The target is methylenetetrahydrofolate reductase (NAD(P)H) from a bilaterian animal, possibly only one domain of the enzyme: MFVDNGSKYKGGFAHAVDLVKFIRREFGDYFTICVAGYPLGHPEATSYQQDLIHLKEKVDAGANFIISQIVFNAVCFSQFVKDCRNIDIAVPILPGVMPVQSYKSLERTSSICHIPIPRAILDAVKPIEDNDDAVRNYGIHQAVQMIKEMFSLGCATGVHFFTLNR

The starting design is an 84-residue minibinder: MRSFDADLMEFRVVPFPDDDYYIFISASDSDDDDDPVMAMARTGGKIRAAIFDFSDKSMTEEEMYDLLKELKEKGIRRVYIRGQ

In silico complex, binder last:
């Protein structure tokens, strides 16, 4: 028995770009379509550059704007925006921000999303890890300072907050 | 945050206190979406959106069409697609 690697599911969507195309084909411009951007590249992507090419294809297919995967570093996000503009991705790009709420959730988010946590954040949170209120207060401060830096760099004029289901 | 399902999510626009820059969790459900991100930052409304995590490859075109048609009938205009 031979399994055809890369074959599409019957009647299904193989990639996100196929869904974007389907929506534009069936509904025209009715829906506003947001696609995810990955400032460090998608974990399953062959390379960062290939992931940028896939993002460009989704925008060309009809995506209206991009929300990035969670960022903890304003310079990293700024470079991602520059890289996007360099390949003619012109749609708005919003940084995704999730304020630190606990050491445990920070570690889990880092592991699941494959996002390295800056050393300064780990050093600030680890000593207070048993005090969730203190960690939340730090998380608000860290998010506000990072957002101000992104605005100062000119790479963002708005922000998307990721929240836990509540 | 869980692995992604198709879901409705509300966003709330939160003005940033010191400047015209904005931090927001929600945005408006409006037909005036020529620059929807910037419009959301200024209105202080809620957006309803469907979120698709593209790691779920079991949905057929017919199932997707029916879902999108239902979303349109409910006045939902935004679709977020996650994944590769």
């Amino acid at each position: 028995m031979f399994v055809d690697n890369g074959s599409k599911y019957k009647g299904g969507f193989a990639h996100a770009v196929d869904l974007v195309k389907f929506i534009r084909r069936e509904f025209g411009d009715y829906f506003t379509i947001c696609v995810a951007g990955y400032p460090l590249g998608h974990p399953e992507a062959t390379s960062y550059q290939q992931d940028l090419i896939h993002l460009k294809e989704k925008v060309d297919a009809g995506a209206n704007f991009i929300i990035s995967q969670i960022v903890f570093n304003a310079v990293c996000f700024s470079q991602f925006v520059k890289d996007c503009r360099n390949i003619d991705i012109a749609v708005p790009i919003l940084p995704g921000v999730m304020p630190v709420q606990s050491y445990k959730s920070l570690e889990r988010t880092s592991s699941i999303c494959h996002i390295p946590i800056p050393r300064a954040i780990l050093d600030a949170v680890k000593p207070i890890e048993d005090n969730d209120d203190a960690v939340r207060n730090y998380g608000i401060h860290q998010a506000v300072q990072m957002i101000k830096e992104m605005f100062s760099l000119g790479c963002a004029t708005g922000v998307h907050f990721f929240t836990l289901n509540r | 945050m869980r692995s992604f399902d198709a879901d409705l999510m509300e966003f709330r626009v939160v003005p940033f206190p010191d400047d015209d820059y904005y931090i927001f969790i929600s945005a408006s459900d409006s037909d005036d979406d020529d620059d929807p991100v910037m419009a959301m930052a200024r209105t202080g409304g809620k957006i309803r959106a469907a979120i698709f995590d593209f790691s779920d490859k079991s949905m057929t075109e017919e199932e997707m069409y029916d879902l999108l048609k239902e979303l349109k009938e409910k006045g939902i205009r935004r679709v977020y697609i996650r994944g590769q």

All structures and effects on binding described here are computed predictions, not laboratory measurements.

At the centre of the site, the binder's fourth strand pairs with a target strand, forming backbone hydrogen bonds to target Thr32, Cys34 and Ala36. On one side, the binder's second helix covers a hydrophobic patch that includes target Leu19, Phe22, Phe27 and Phe31, and the preceding binder loop meets the target loop from Phe13 to His15. On the other, the binder's second strand lies against target Val159 and Phe161. Each variant is made from the best design so far, called the parent, and every replacement is in the binder.

The first variant changes Ile23 to Leu in the second strand, where the isoleucine rests against target Phe161. On this prediction, the replacement would make binding no different, so the parent stays. The binder shifts, the leucine finds no lasting contact, and binder Leu68 loses touch with the target's own Ile23. The lost contacts appear to be dispensable.

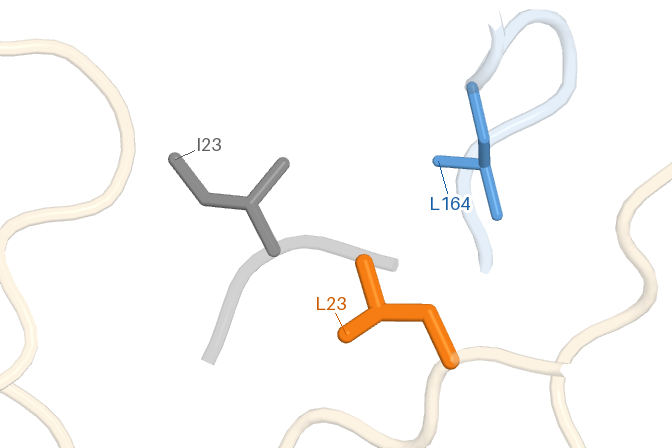
Ile23 to Leu near target Leu164, with the old binder laid onto the new pose, the old side chain gray, the new one orange and the target blue. These views use one predicted model apiece and draw its polar contacts as dashes; the text goes by what most predictions agree on, which may be fewer bonds.

Met1 to Ala shortens the binder's first residue, which has no regular partner on the target. The predicted affinity, set against the parent, comes out even, and Met1 is retained. Alanine also stays clear of the target, which probably explains the indifference.

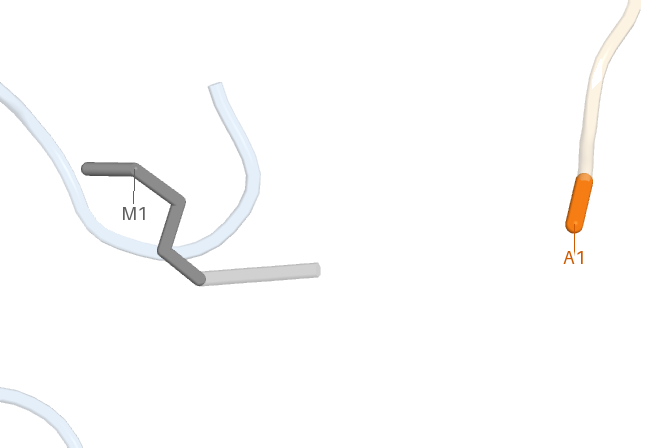
Met1 to Ala, superimposed on the new pose, with no target residue close enough to draw.

The next variant combines Phe54 to Met with Arg78 to Gln. Binder Phe54, in the loop before the second helix, touches target Phe13, Ala14, His15, Ala16 and Leu19, while binder Arg78 only grazes target Phe31 and Thr32. The pair is worth a look, because it improves predicted binding, and it becomes the parent.

The methionine keeps target Phe13, His15 and Ala16, and the glutamine remains as peripheral as the arginine. The binder repositions, so that its Gln84 reaches target His42 and its Gly83 loses a hydrogen bond to target Lys58. A flexible side chain may fit the target loop more easily than a rigid ring, but neither replacement is tested alone, so the credit belongs to the pair.

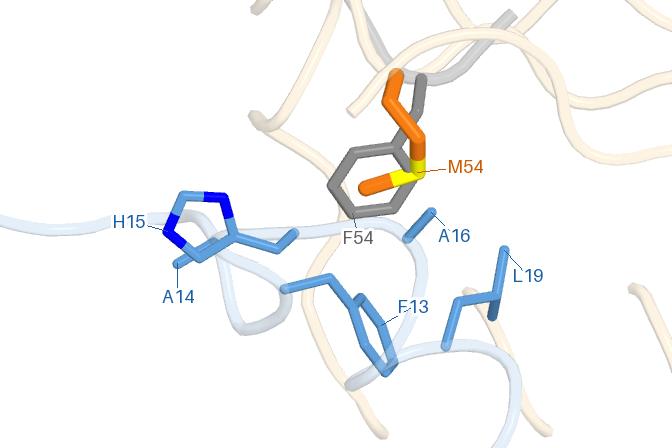
Phe54 to Met among target Phe13, Ala14, His15, Ala16 and Leu19.

Val14 to Ile enlarges a first-strand residue that makes no sustained contact with the target. Modelled binding would be about the same, and the replacement is dropped. The isoleucine likewise finds no partner. Binder Gly83 regains its hydrogen bond to target Lys58, evidently to little effect.

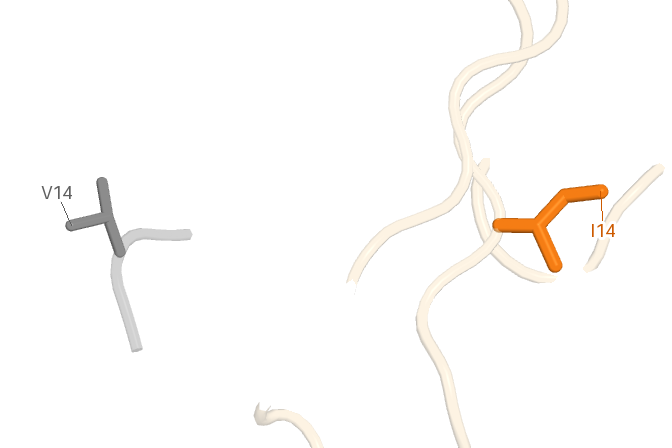
Val14 to Ile, superimposed on the new pose, with no target residue within drawing range.

Lys57 to Leu alters a loop residue that lies against target Ala14 and hydrogen-bonds to its backbone. The computed affinity comes out ahead of the parent's, and Leu57 is carried forward with Met54 and Gln78.

The leucine gives up the hydrogen bond and settles against target Phe13, while binder Leu68 loses contact with target Ile23. An exposed hydrogen bond competes with water and often yields little, whereas covering an aromatic ring buries nonpolar surface. That exchange is the likely source of the gain.

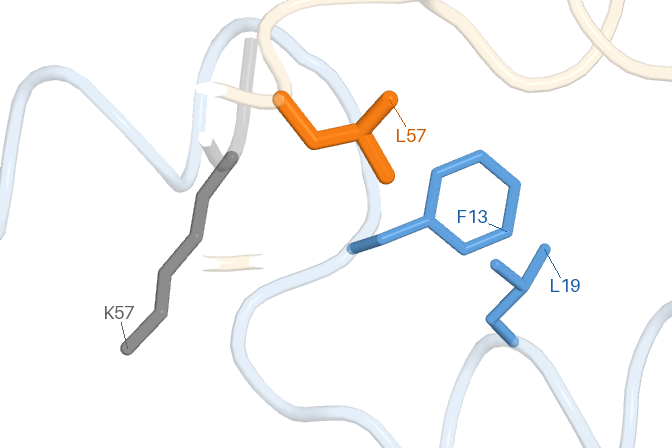
Lys57 to Leu, superimposed on the new pose, beside target Phe13 and Leu19.

Gln84 to Arg changes the binder's C-terminal residue, which touches target His42 and shares a backbone hydrogen bond with target Ala16. The replacement does not move predicted binding, so Gln84 stays. Arginine preserves both interactions, reaches target Glu44 and Ala45, and hydrogen-bonds to the backbone of that glutamate. The cost of ordering a long side chain at a chain end may cancel these additions.

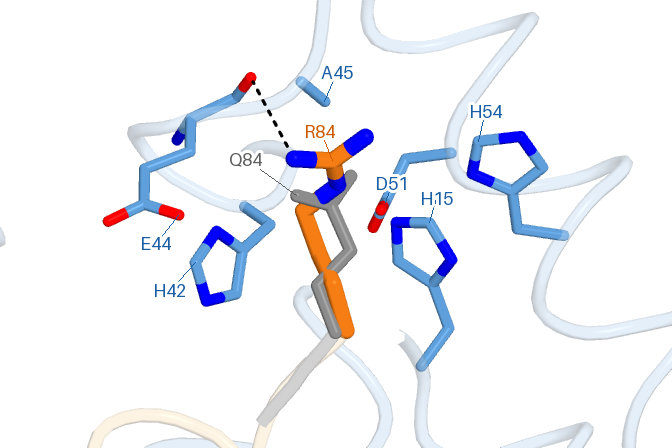
Gln84 to Arg with target His15, His42, Glu44, Ala45, Asp51 and His54.

Tyr65 to Arg places a charge in the second helix, where the tyrosine lies across target Phe22, Glu26 and Phe27. On this prediction, binding would be much as before, and the parent stands. Arginine keeps target Phe22 and forms a salt bridge with target Glu26, but loses target Phe27. The ion pair plausibly just repays the lost packing.

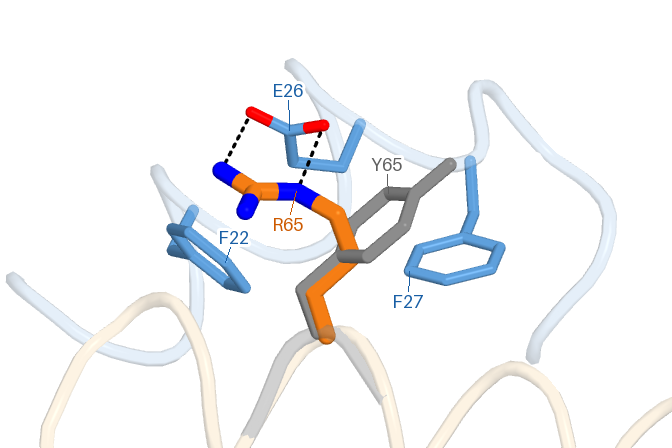
Tyr65 to Arg against target Phe22, Glu26 and Phe27.

Arg82 to Glu reverses the charge of a fourth-strand residue that brushes target Ala36 and Tyr38. The expected affinity comes out level with the parent's, and the variant is set aside. Glutamate makes the same faint contacts, and binder Met54 picks up target Leu19. Charge at position 82 seems to matter little.

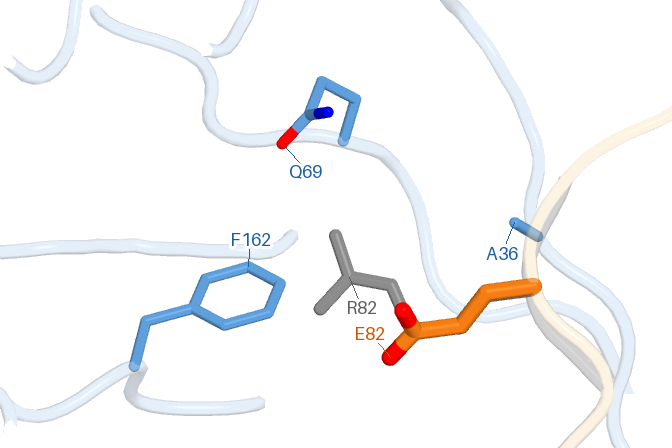
Arg82 to Glu near target Ala36, Gln69 and Phe162.

Val37 to Glu puts an acid in the first helix, at a position with no consistent target contact. It leaves modelled binding where it was and is not kept. The glutamate just reaches target Ile140, probably too lightly to help or hinder.

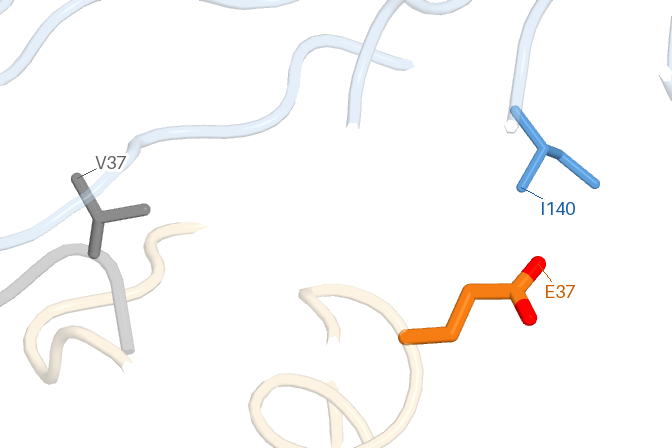
Val37 to Glu, superimposed on the new pose, near target Ile140.

Arg2 to Gln removes a charge near the binder's N terminus, where the arginine has no firm hold on the target. Predicted binding would be no different, so Arg2 remains. Glutamine is equally detached, and binder Ile25 slips away from target Phe161 without apparent cost.

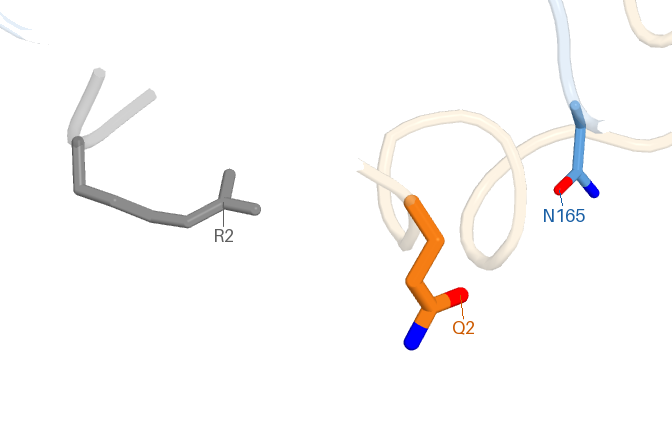
Arg2 to Gln, superimposed on the new pose, near target Asn165.

Met54 to Trp returns to the loop position where methionine contacts target Phe13, His15 and Ala16. The predicted affinity, set against the parent, comes out far behind, and Met54 is retained.

Tryptophan adds target Ala14 and Leu19, recovering the contacts of the original phenylalanine, but the binder moves. Its Arg82 meets target Ala36 and its Gly83 bonds to target Lys58. Meanwhile binder Ile23 and Ile25 lose target Phe161, and binder Phe24 loses target His160. A reasonable inference is that the bulky ring levers the binder into a poorer overall fit. This agrees with the earlier gain when phenylalanine was removed, although that variant carried a second replacement.

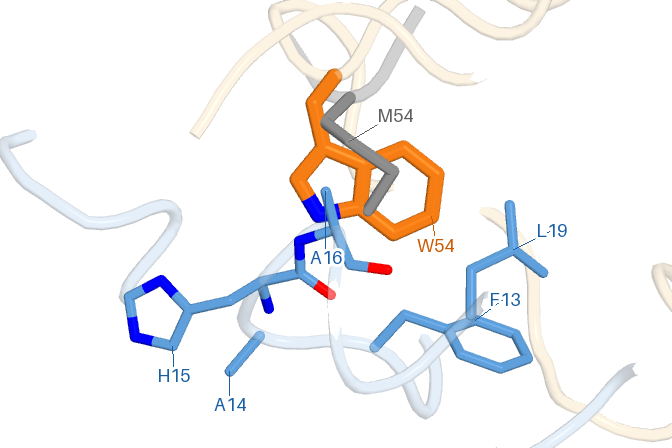
Met54 to Trp among target Phe13, Ala14, His15, Ala16 and Leu19.

Ile25 to Val is paired with Tyr65 to Leu. Binder Ile25 leans on target Phe161, and binder Tyr65 on target Phe22, Glu26 and Phe27. Together the replacements do not move computed binding, and neither is adopted. Valine only skims target Thr157 and Gly158, leucine keeps all the tyrosine's partners, and binder Lys72 gains target Phe27. Position 65 apparently does not require a ring.

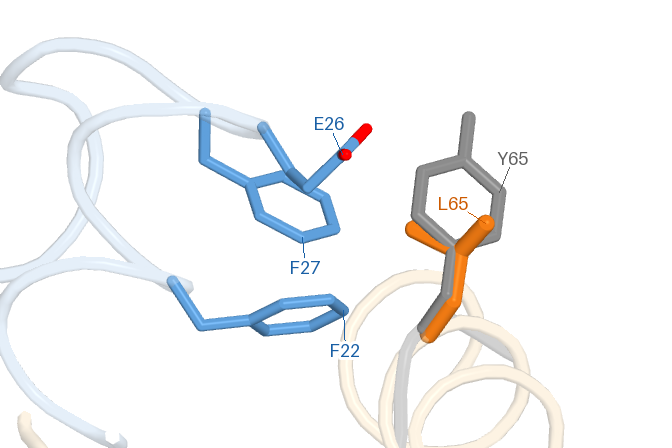
Tyr65 to Leu against target Phe22, Glu26 and Phe27.

Another variant joins Arg2 to Lys with Val79 to Leu. Binder Arg2 lacks a stable contact, whereas binder Val79 touches target Phe31 and pairs through its backbone with target Thr32 and Cys34. On this prediction, binding would be essentially unchanged, so the parent stays. The lysine remains free, and the leucine keeps the valine's interactions while extending to target Ile23. There seems to be room for an extra carbon, with no evident reward.

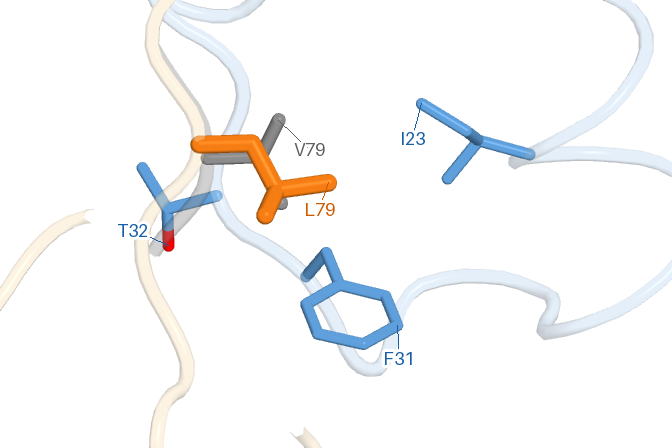
Val79 to Leu with target Ile23, Phe31 and Thr32.

Lys72 to Arg changes a second-helix residue that rests on target Tyr30 and hydrogen-bonds to it through the binder backbone. The modelled affinity comes out even, and Lys72 is kept. Arginine contacts target Phe27 and Tyr30 but lacks the hydrogen bond. In the shifted complex, binder Gln84 hydrogen-bonds to target His42, binder Ile23 loses target Phe161, and binder Phe24 loses target Leu94 and His160. The gains and losses may offset one another.

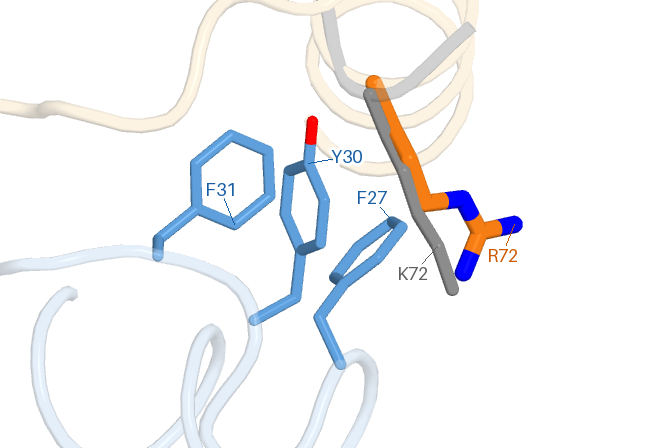
Lys72 to Arg beside target Phe27, Tyr30 and Phe31.

Tyr21 to Ser and Ile23 to Met both fall in the binder's second strand. In this parent the tyrosine has no persistent contact, and the isoleucine touches target Phe161. The pair makes no appreciable difference to predicted binding and is dropped. Serine finds no partner, and methionine meets target Phe151 as the binder shifts. Binder Gly83 bonds to target Lys58, while binder Phe24 and Ile81 lose target His160 and Ile33, respectively. This edge seems to accept several arrangements.

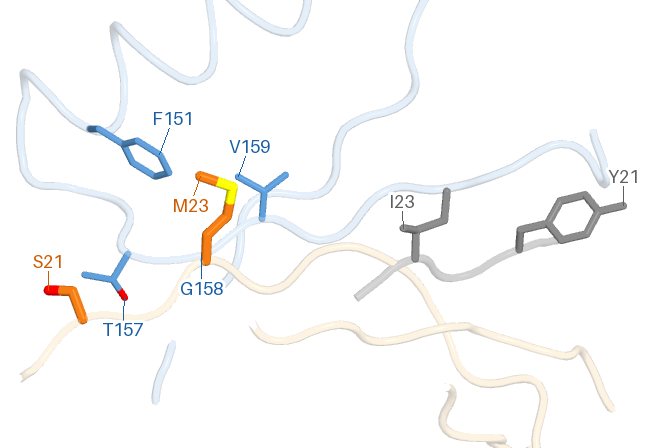
Ile23 to Met and Tyr21 to Ser, superimposed on the new pose, with target Phe151, Thr157, Gly158 and Val159.

Asp5 to Leu accompanies Phe24 to Leu. Binder Asp5 does not engage the target, while binder Phe24 sits against target Leu94 and His160. Expected binding would be no different, and the parent is unchanged. Binder Leu5 stays unengaged, and binder Leu24 exchanges the ring's packing for backbone hydrogen bonds to target Val159 and Phe161. Binder Ile25 loses target Phe161. Strand pairing may compensate for the lost side-chain contacts.

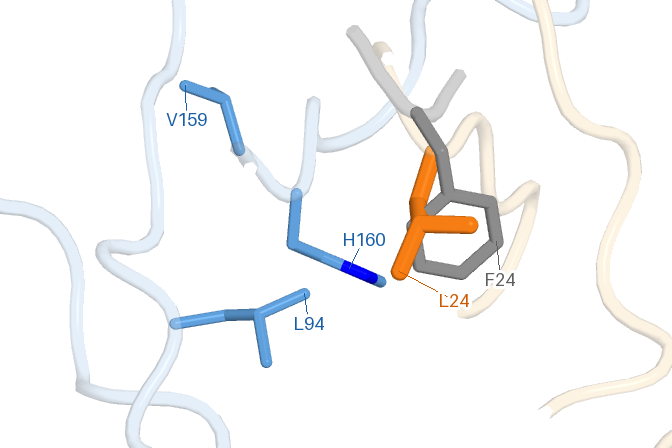
Phe24 to Leu near target Leu94, Val159 and His160.

Tyr21 to Asn is combined with Lys72 to Arg. The tyrosine has no settled partner, and the lysine both touches and hydrogen-bonds to target Tyr30. The predicted affinity comes out even with the parent's, so neither replacement is kept. Asparagine reaches target Phe151 and Thr157, and arginine again covers target Phe27 and Tyr30 without the hydrogen bond. The contacts alone do not explain why the added packing brings no benefit.

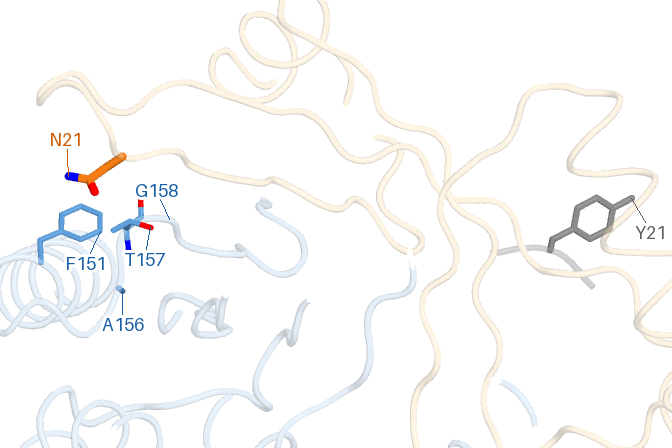
Tyr21 to Asn, superimposed on the new pose, with target Phe151, Ala156, Thr157 and Gly158.

The best design carries Phe54 to Met, Lys57 to Leu and Arg78 to Gln. It is predicted to bind far better than the starting design, and its interface is modelled with confidence.

Its sequence is: MRSFDADLMEFRVVPFPDDDYYIFISASDSDDDDDPVMAMARTGGKIRAAIFDMSDLSMTEEEMYDLLKELKEKGIRQVYIRGQ

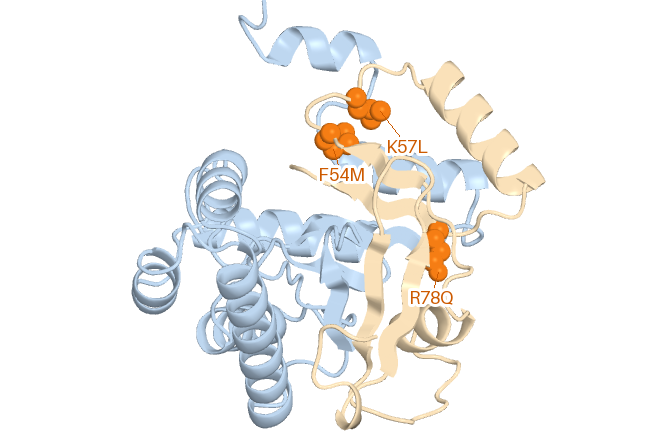
The whole final complex, with the target pale blue, the binder pale orange and the side chains that differ from the start as orange spheres.

For this target, the predictions favor a binder that pairs a strand with target Thr32 to Ala36 and covers the neighbouring hydrophobic patch. Binder Arg77, Val79 and Ile81 supply the backbone hydrogen bonds. Binder Phe52, Met64, Tyr65, Leu68, Leu71 and Ile81 supply the packing, bordered by binder Lys72 on target Tyr30 and a salt bridge from binder Glu61 to target Arg25. Most of these positions are never varied, so their importance is inferred from the modelled structure. Positions 65, 72 and 79 tolerate the alternatives tried.

The clearest preferences lie around target Phe13. The predictions favor an aliphatic side chain, leucine, over lysine at binder position 57. At position 54 they favor slender, flexible methionine, which entered together with Gln78, and they strongly disfavor tryptophan. They offer little reason to adjust the binder's chain ends, peripheral charges or second strand, and they caution against adding bulk merely to touch more of the target.